The target is a 14-3-3 protein epsilon-like sequence from Bilateria: MADREHLVYQAKLAEQAERYDEMVESMKSVAGKDTELTVEERNLLSVAYKNVIGARRASWRIISSIEQKEESKGGEGKLKMIREYRQAVRLHGCCTTEVYC

The starting design is a 90-residue minibinder: SLRITIELFRDRDLGHIVRIVVADDGIRREALLRVDEEEKRAEIPPFPGFSRRINQIVQTLAQVLIEQGVEAIRESEDPDGEMVLRVELN

Modelled complex:
Amino acid sequence: MADREHLVYQAKLAEQAERYDEMVESMKSVAGKDTELTVEERNLLSVAYKNVIGARRASWRIISSIEQKEESKGGEGKLKMIREYRQAVRLHGCCTTEVYC
Amino acid sequence: SLRITIELFRDRDLGHIVRIVVADDGIRREALLRVDEEEKRAEIPPFPGFSRRINQIVQTLAQVLIEQGVEAIRESEDPDGEMVLRVELN
């Protein structure tokens, strides 16, 4: 069982390495412990989720732009594939965290 | 295990609404709250039956989703746009 101080350090390393899914998992483990989060720990939890959600939002924006352009062209075959991919981007994530648009 | 669901959606008449569900060991609480559109925040009351720690986690996660999600829904120009964050803590 990893202790709290170890998990916080892992989250800081993950942040510097831009591995935000790992950062989320570390801070979820900290949040699951019995004691209140410190100010630093709440900030790390917030930063982790901001980056994960931000990445999904960025991906969603790109796909939505592609969809809009295809709608103006009337390309129904491509639209089905684009919409399926957009759904897949929404659902991509770790098994304990889901973000939808 | 503790389950937290935060759903942000746009209501045609009321603006952005955040729904929060907190569930653990047979206790389930739900809140529907209007989002302050300018500040991108909502006043989230403590959920009865849940500790201060859990309420702080919920508030932290909800605020993150509100900040990111209000912007995302506005950018999408989808009047039915929504975002959901589900977190399970063991």

Nothing here rests on measurement; every structure and every effect on binding is a computed prediction.

## Step 1: D13E

Does D13E impair binding to the target? No, it improves predicted binding, and this variant becomes the template for later mutations. Binder position 13 lies in a loop, where neither Asp nor the longer Glu keeps contact with the target, so the contacts don't explain the gain.

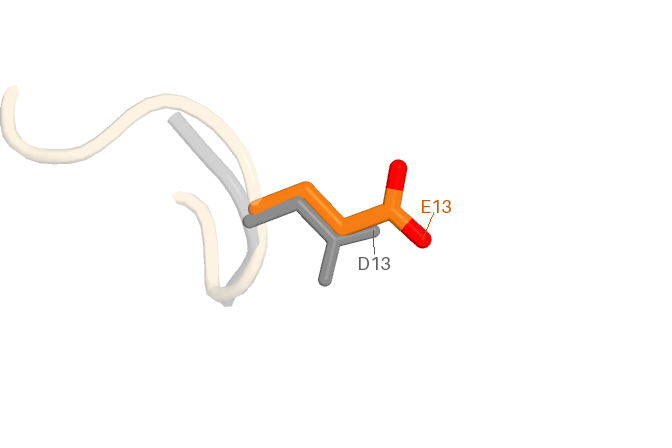
D13E, with the old binder overlaid on the new pose, the old side chain gray and the new one orange; target residues, blue in close-ups, are too distant to appear. These views use one predicted model apiece and draw its polar contacts as dashes; the text follows the consensus of the predictions, so the two can differ.

## Step 2: Q68R

Would ordering Q68R give us a better binder? No, a far worse one is predicted. On the binder's helix, Gln68 hydrogen-bonds to target Arg57 and rests against target Lys50 and Ile53. Arginine loses the Arg57 and Ile53 contacts and puts a positive charge beside Lys50, so repulsion is a likely cause.

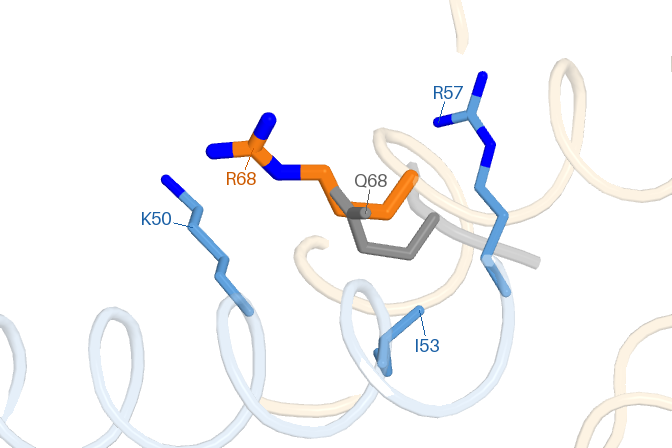
Q68R beside target Lys50, Ile53 and Arg57.

## Step 3: P79E

Does binding get worse or better with P79E? Far worse, by prediction. Neither residue at this binder loop position holds on to the target, and the contacts offer no clear explanation. Proline restricts the backbone, so it may be helping to shape the loop.

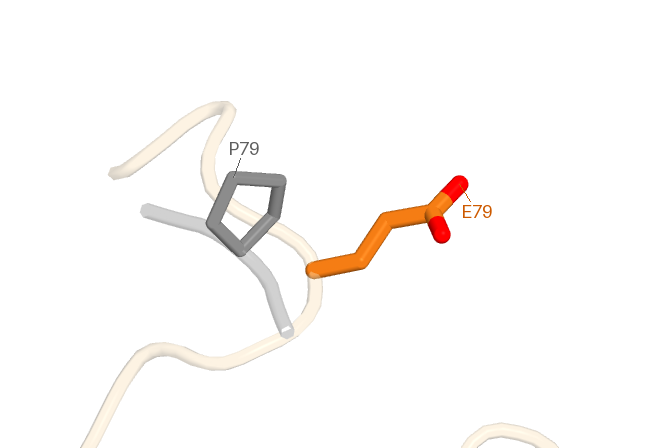
P79E, with no target residue near enough to draw.

## Step 4: Q68D, E75W and V87W

Do Q68D, E75W and V87W impair binding? Yes, predicted binding suffers. On the binder's helix, Asp68 forms a salt bridge with target Arg57, but Trp75 gives up bridges to target Arg57 and Arg61. On the binder's fourth strand, bulky Trp87 trades target Tyr49 for Cys95. The binder also shifts, and no single mutation can be blamed.

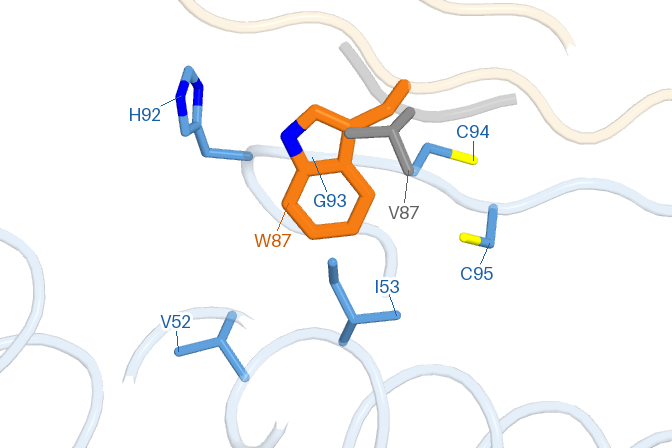
V87W near target Val52, Ile53 and Cys95, with the old binder overlaid on the new pose.

## Step 5: V64P, A72D and D78K

Would V64P, A72D and D78K make a better binder? No, the prediction is an equivalent one, so the template stays. In the binder's helix, Pro64 keeps target Tyr49 and Lys50 but loses Ser46, while Asp72 gains salt bridges to target Arg57 and Arg61. In the following loop, Lys78 forfeits aspartate's bridge to target Arg90. Gains and losses may cancel.

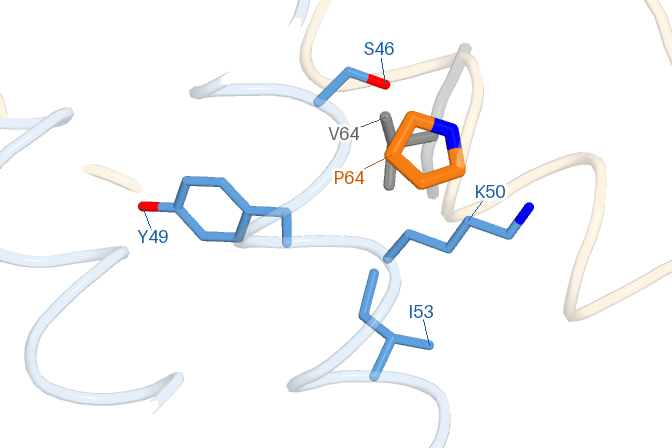
V64P among target Ser46, Tyr49, Lys50 and Ile53.

## Step 6: R53Y, E71K and V84I

Is binding worse or better with R53Y, E71K and V84I? It is predicted to be far worse, and the variant cannot be placed reliably on the target. In the template, binder Arg53 hydrogen-bonds to the backbone of target Ala31 and Lys33, whereas binder Glu71 and Val84 only graze the target. Losing the arginine is a plausible cause, though it isn't tested alone.

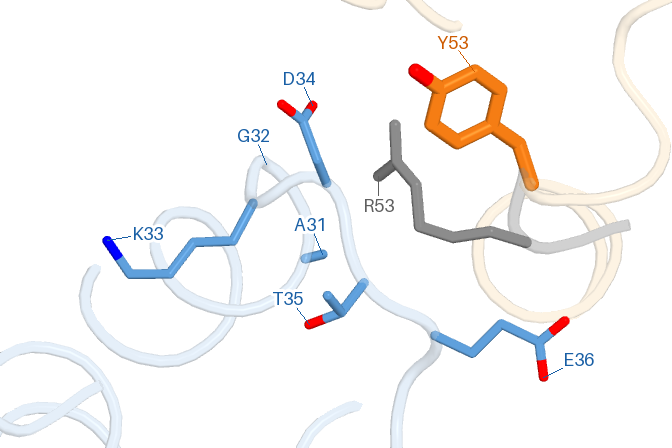
R53Y overlaid on the earlier pose, beside target Ala31 through Glu36.

## Step 7: R52S, V64P and E82K

Do R52S, V64P and E82K weaken binding? No, modelled binding is left intact, and the template is unchanged. Binder Ser52 replaces a salt bridge to target Glu36 with a hydrogen bond, and binder loop position 82 stays peripheral. Binder Pro64 again keeps target Tyr49 and Lys50. Proline usually strains a helix, but its nonpolar ring may stand in for valine here.

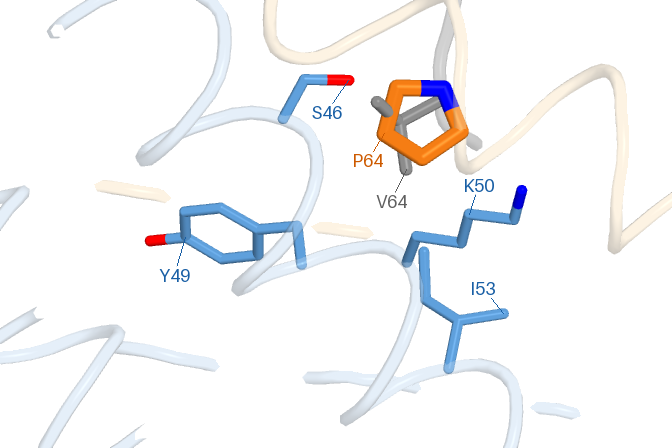
V64P against target Ser46, Tyr49, Lys50 and Ile53.

## Step 8: R53H, A72D and V87W

Would ordering R53H, A72D and V87W get us a better binder? No, a far worse one is expected, with no dependable model of the complex. In the template, Ala72 touches target Arg57, and Val87 touches target Tyr49 and Ile53. Histidine may be too short to make binder Arg53's hydrogen bonds, but the three effects can't be separated.

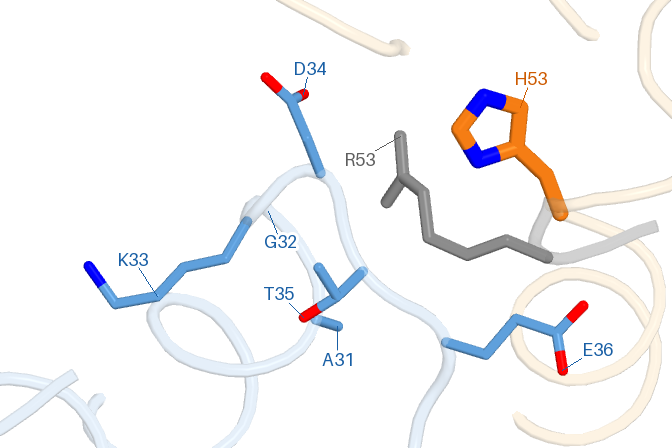
R53H overlaid on the earlier pose, with target Ala31 through Glu36.

## Step 9: S76V

Which way does binding move with S76V? Most likely neither way, as the prediction is about level, and the template keeps Ser76. Serine and valine at this binder loop position both lean on target Trp60, so a greasier side chain seems to add little.

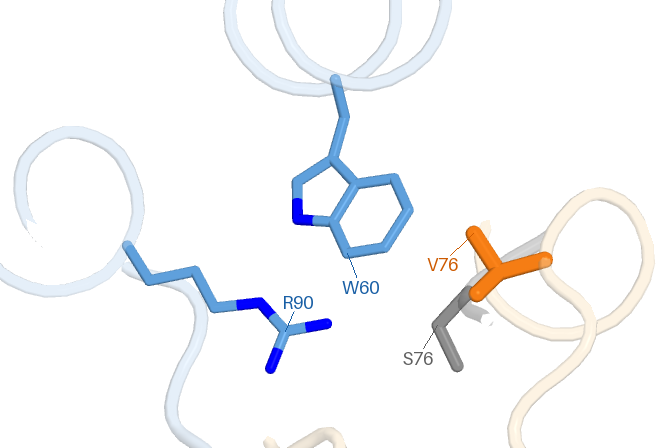
S76V with target Trp60 and Arg90.

## Step 10: R53L, L85E and L89S

Do R53L, L85E and L89S impair binding? Yes, predicted binding falls sharply. Binder Leu53 still lies along target Asp34 to Glu36, but its side chain cannot donate arginine's hydrogen bonds. On the binder's fourth strand, Ser89 loses leucine's contact with target Lys28, while position 85 has no lasting target contact before or after. Making two strand leucines polar could also destabilize the fold.

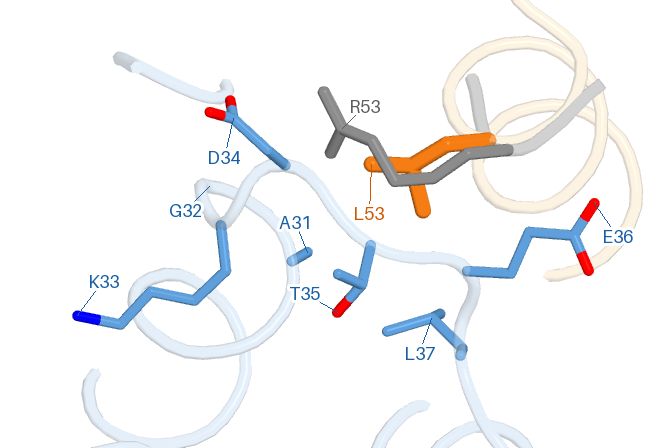
R53L along target Ala31 through Leu37.

## Step 11: V64S

Would V64S give a better binder than the template? No, it is predicted to be worse. Binder Val64 nestles against target Ser46, Tyr49 and Lys50, and serine swaps that packing for a hydrogen bond to Ser46. Because this mutation comes alone, it suggests that nonpolar bulk is worth more here than a small polar group.

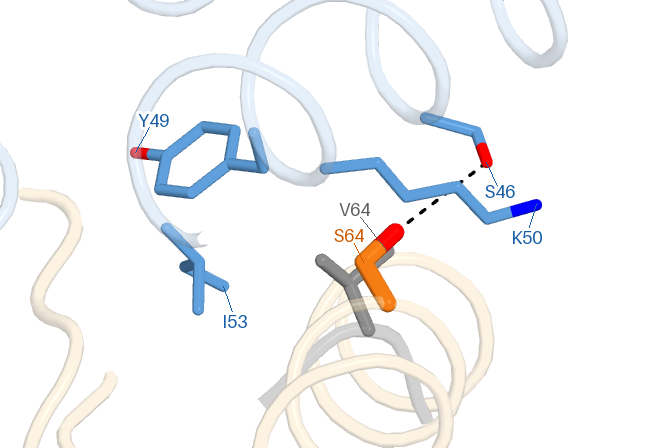
V64S facing target Ser46, Tyr49, Lys50 and Ile53.

## Step 12: A72R, E75A and R86H

Does binding get worse or better with A72R, E75A and R86H? Far worse, the prediction says, with no trustworthy placement on the target. The mutations put a positive charge where binder Ala72 meets target Arg57, remove the acid that pairs with target Arg57 and Arg61, and replace a strand residue touching target Cys95. A charge clash is possible but unconfirmed.

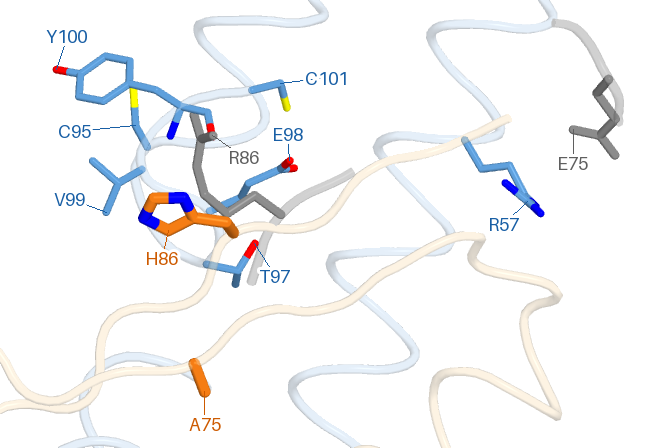
R86H and E75A, with target residues including Arg57, Cys95, Glu98 and Tyr100.

## Step 13: R53K, I57Q and S76E

Do R53K, I57Q and S76E hurt binding? Yes, computed binding is far worse. Binder Lys53 forms a salt bridge with target Asp34 but loses arginine's hydrogen bonds to the target backbone. Binder Gln57 adds a hydrogen bond to the backbone of target Lys28, and binder Glu76 leaves target Trp60. Positive charge alone may not suffice at position 53, though the other mutations could share the blame.

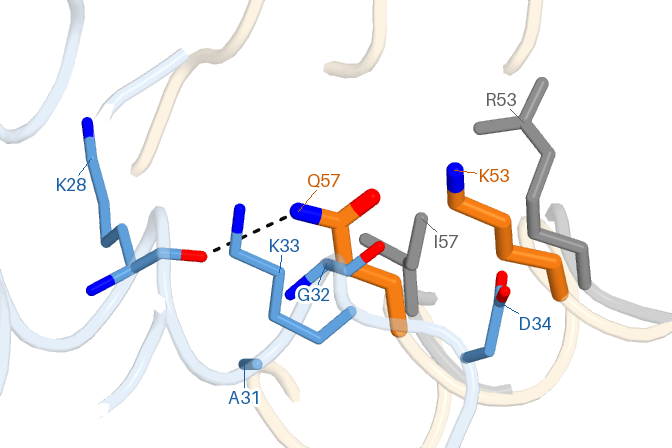
R53K and I57Q near target Lys28, Ala31 and Asp34, with the old binder overlaid on the new pose.

## Step 14: R86W

Would ordering R86W improve on what we have? No, an equivalent binder is predicted, so the template stands. On the binder's fourth strand, Arg86 touches target Cys95, while tryptophan settles against target Glu98 as the pose adjusts. One contact apparently substitutes for the other.

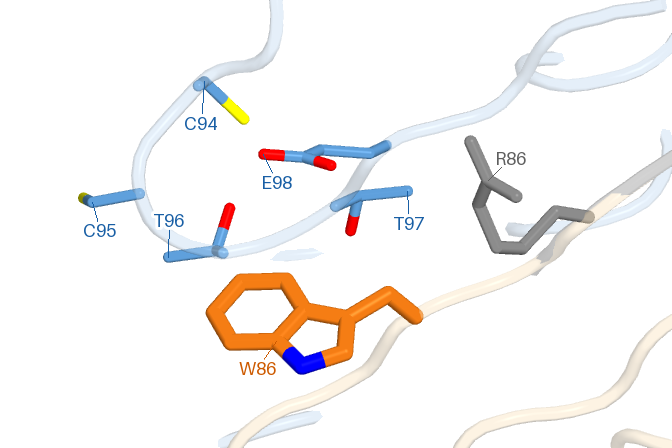
R86W along target Cys94 through Glu98, with the old binder overlaid on the new pose.

## Step 15: E75R, V84I and L89I

Is binding worse or better with E75R, V84I and L89I? Better, according to the prediction, and all three join the template. The binder repositions, and where its Val84 only brushed target Arg90, Ile84 lies against target Tyr100 and shares a backbone hydrogen bond with it. Binder position 89 moves from target Lys28 to Ala31.

Binder Arg75 looks unfavorable, giving up salt bridges to target Arg57 and Arg61 and bringing like charge near Arg57. The strand pairing may outweigh that cost, but the credit belongs to the set.

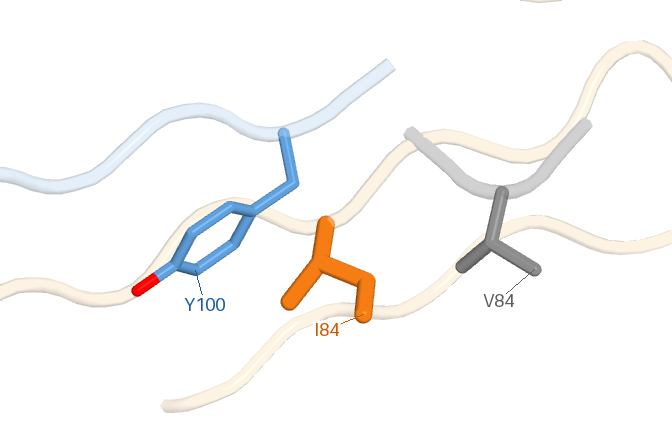
V84I beside target Tyr100, with the old binder overlaid on the new pose.

## Step 16: Q68E

Does Q68E impair binding? No, predicted binding holds steady, and the template keeps Gln68. Binder Glu68 still touches target Ile53 and turns the hydrogen bond with target Arg57 into a salt bridge. Binder Glu71 loses its own bridge to that arginine, so the acids may simply trade places.

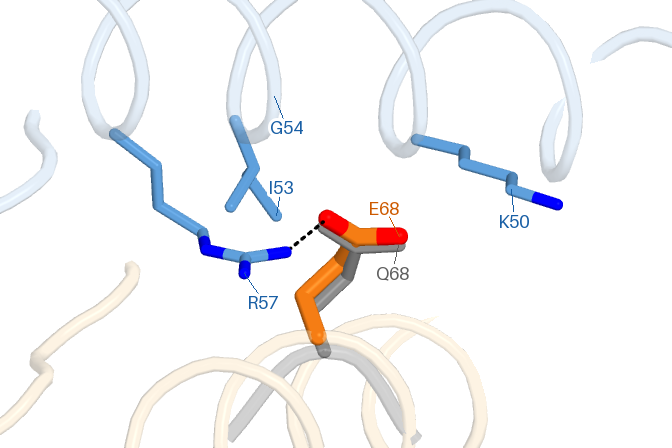
Q68E with target Lys50, Ile53, Gly54 and Arg57.

## Step 17: N90I

Would N90I give us a better binder? No, it models as equivalent and is not carried forward. The binder's last residue only skims target Gly32, whether Asn or Ile, which probably leaves a nonpolar side chain little to bury itself against.

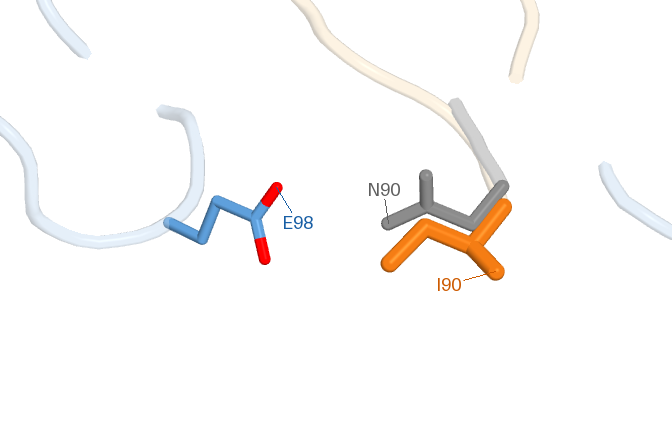
N90I with target Glu98.

## Step 18: V64A, A72D and I89L

Does binding get worse or better with V64A, A72D and I89L? Worse, by prediction. Binder Asp72 gains salt bridges to target Arg57 and Arg61, and binder Leu89 reaches target Lys28 as well as Ala31. Binder Ala64, however, hardly reaches target Ser46, Tyr49 and Lys50. That lost packing is a reasonable suspect, given the result for V64S alone.

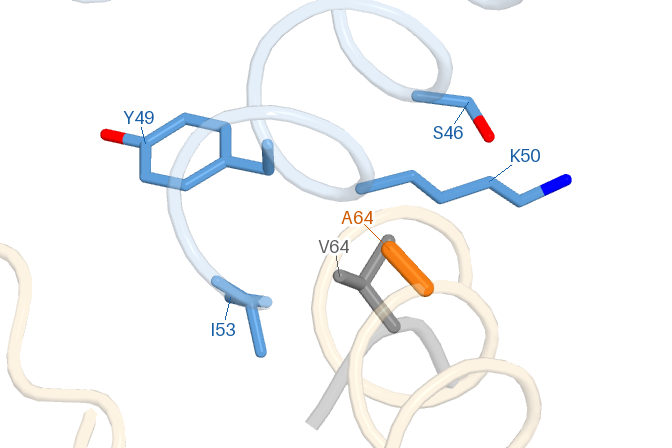
V64A opposite target Ser46, Tyr49, Lys50 and Ile53.

## What this target wants

The best design is the template from step 15, carrying D13E, E75R, V84I and L89I, and it is predicted to bind far better than the start.

Its sequence: SLRITIELFRDRELGHIVRIVVADDGIRREALLRVDEEEKRAEIPPFPGFSRRINQIVQTLAQVLIEQGVEAIRRSEDPDGEMILRVEIN

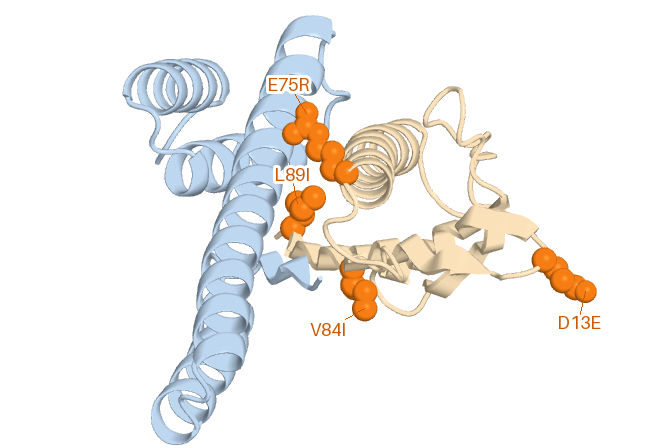
The final complex, with the target pale blue, the binder pale orange and the side chains that differ from the start as orange spheres.

The predictions favor a binder helix with a nonpolar middle and polar ends. At one end, binder Arg53 hydrogen-bonds to the backbone of target Ala31 and Lys33. Keep it: every variant with Tyr, His, Leu or Lys there fares far worse, although each carries other mutations. In the middle, binder Leu61 and Val64 cover the surface around target Tyr49. Position 64 seems to need some nonpolar bulk, since proline is tolerated in combinations while the serine and alanine variants fall behind.

At the other end, target Lys50, Arg57 and Arg61 form a positive patch. Binder position 68 does equally well with Gln or Glu and badly with Arg. Charge matching is only a partial guide, however, because no variant with Asp72 improves, and the best design carries Arg75 while its Glu71 and Glu77 supply the salt bridges.

The favored design also pairs its fourth strand with the target, with binder Ile84 and Arg86 bonding backbone to backbone with target Tyr100 and Glu98, and nonpolar binder Leu85, Val87 and Ile89 adding packing. Binder positions 76, 86 and 90 tolerate the single swaps tried. Away from the interface, the predictions favor Glu at binder position 13 and argue against replacing binder Pro79 with Glu.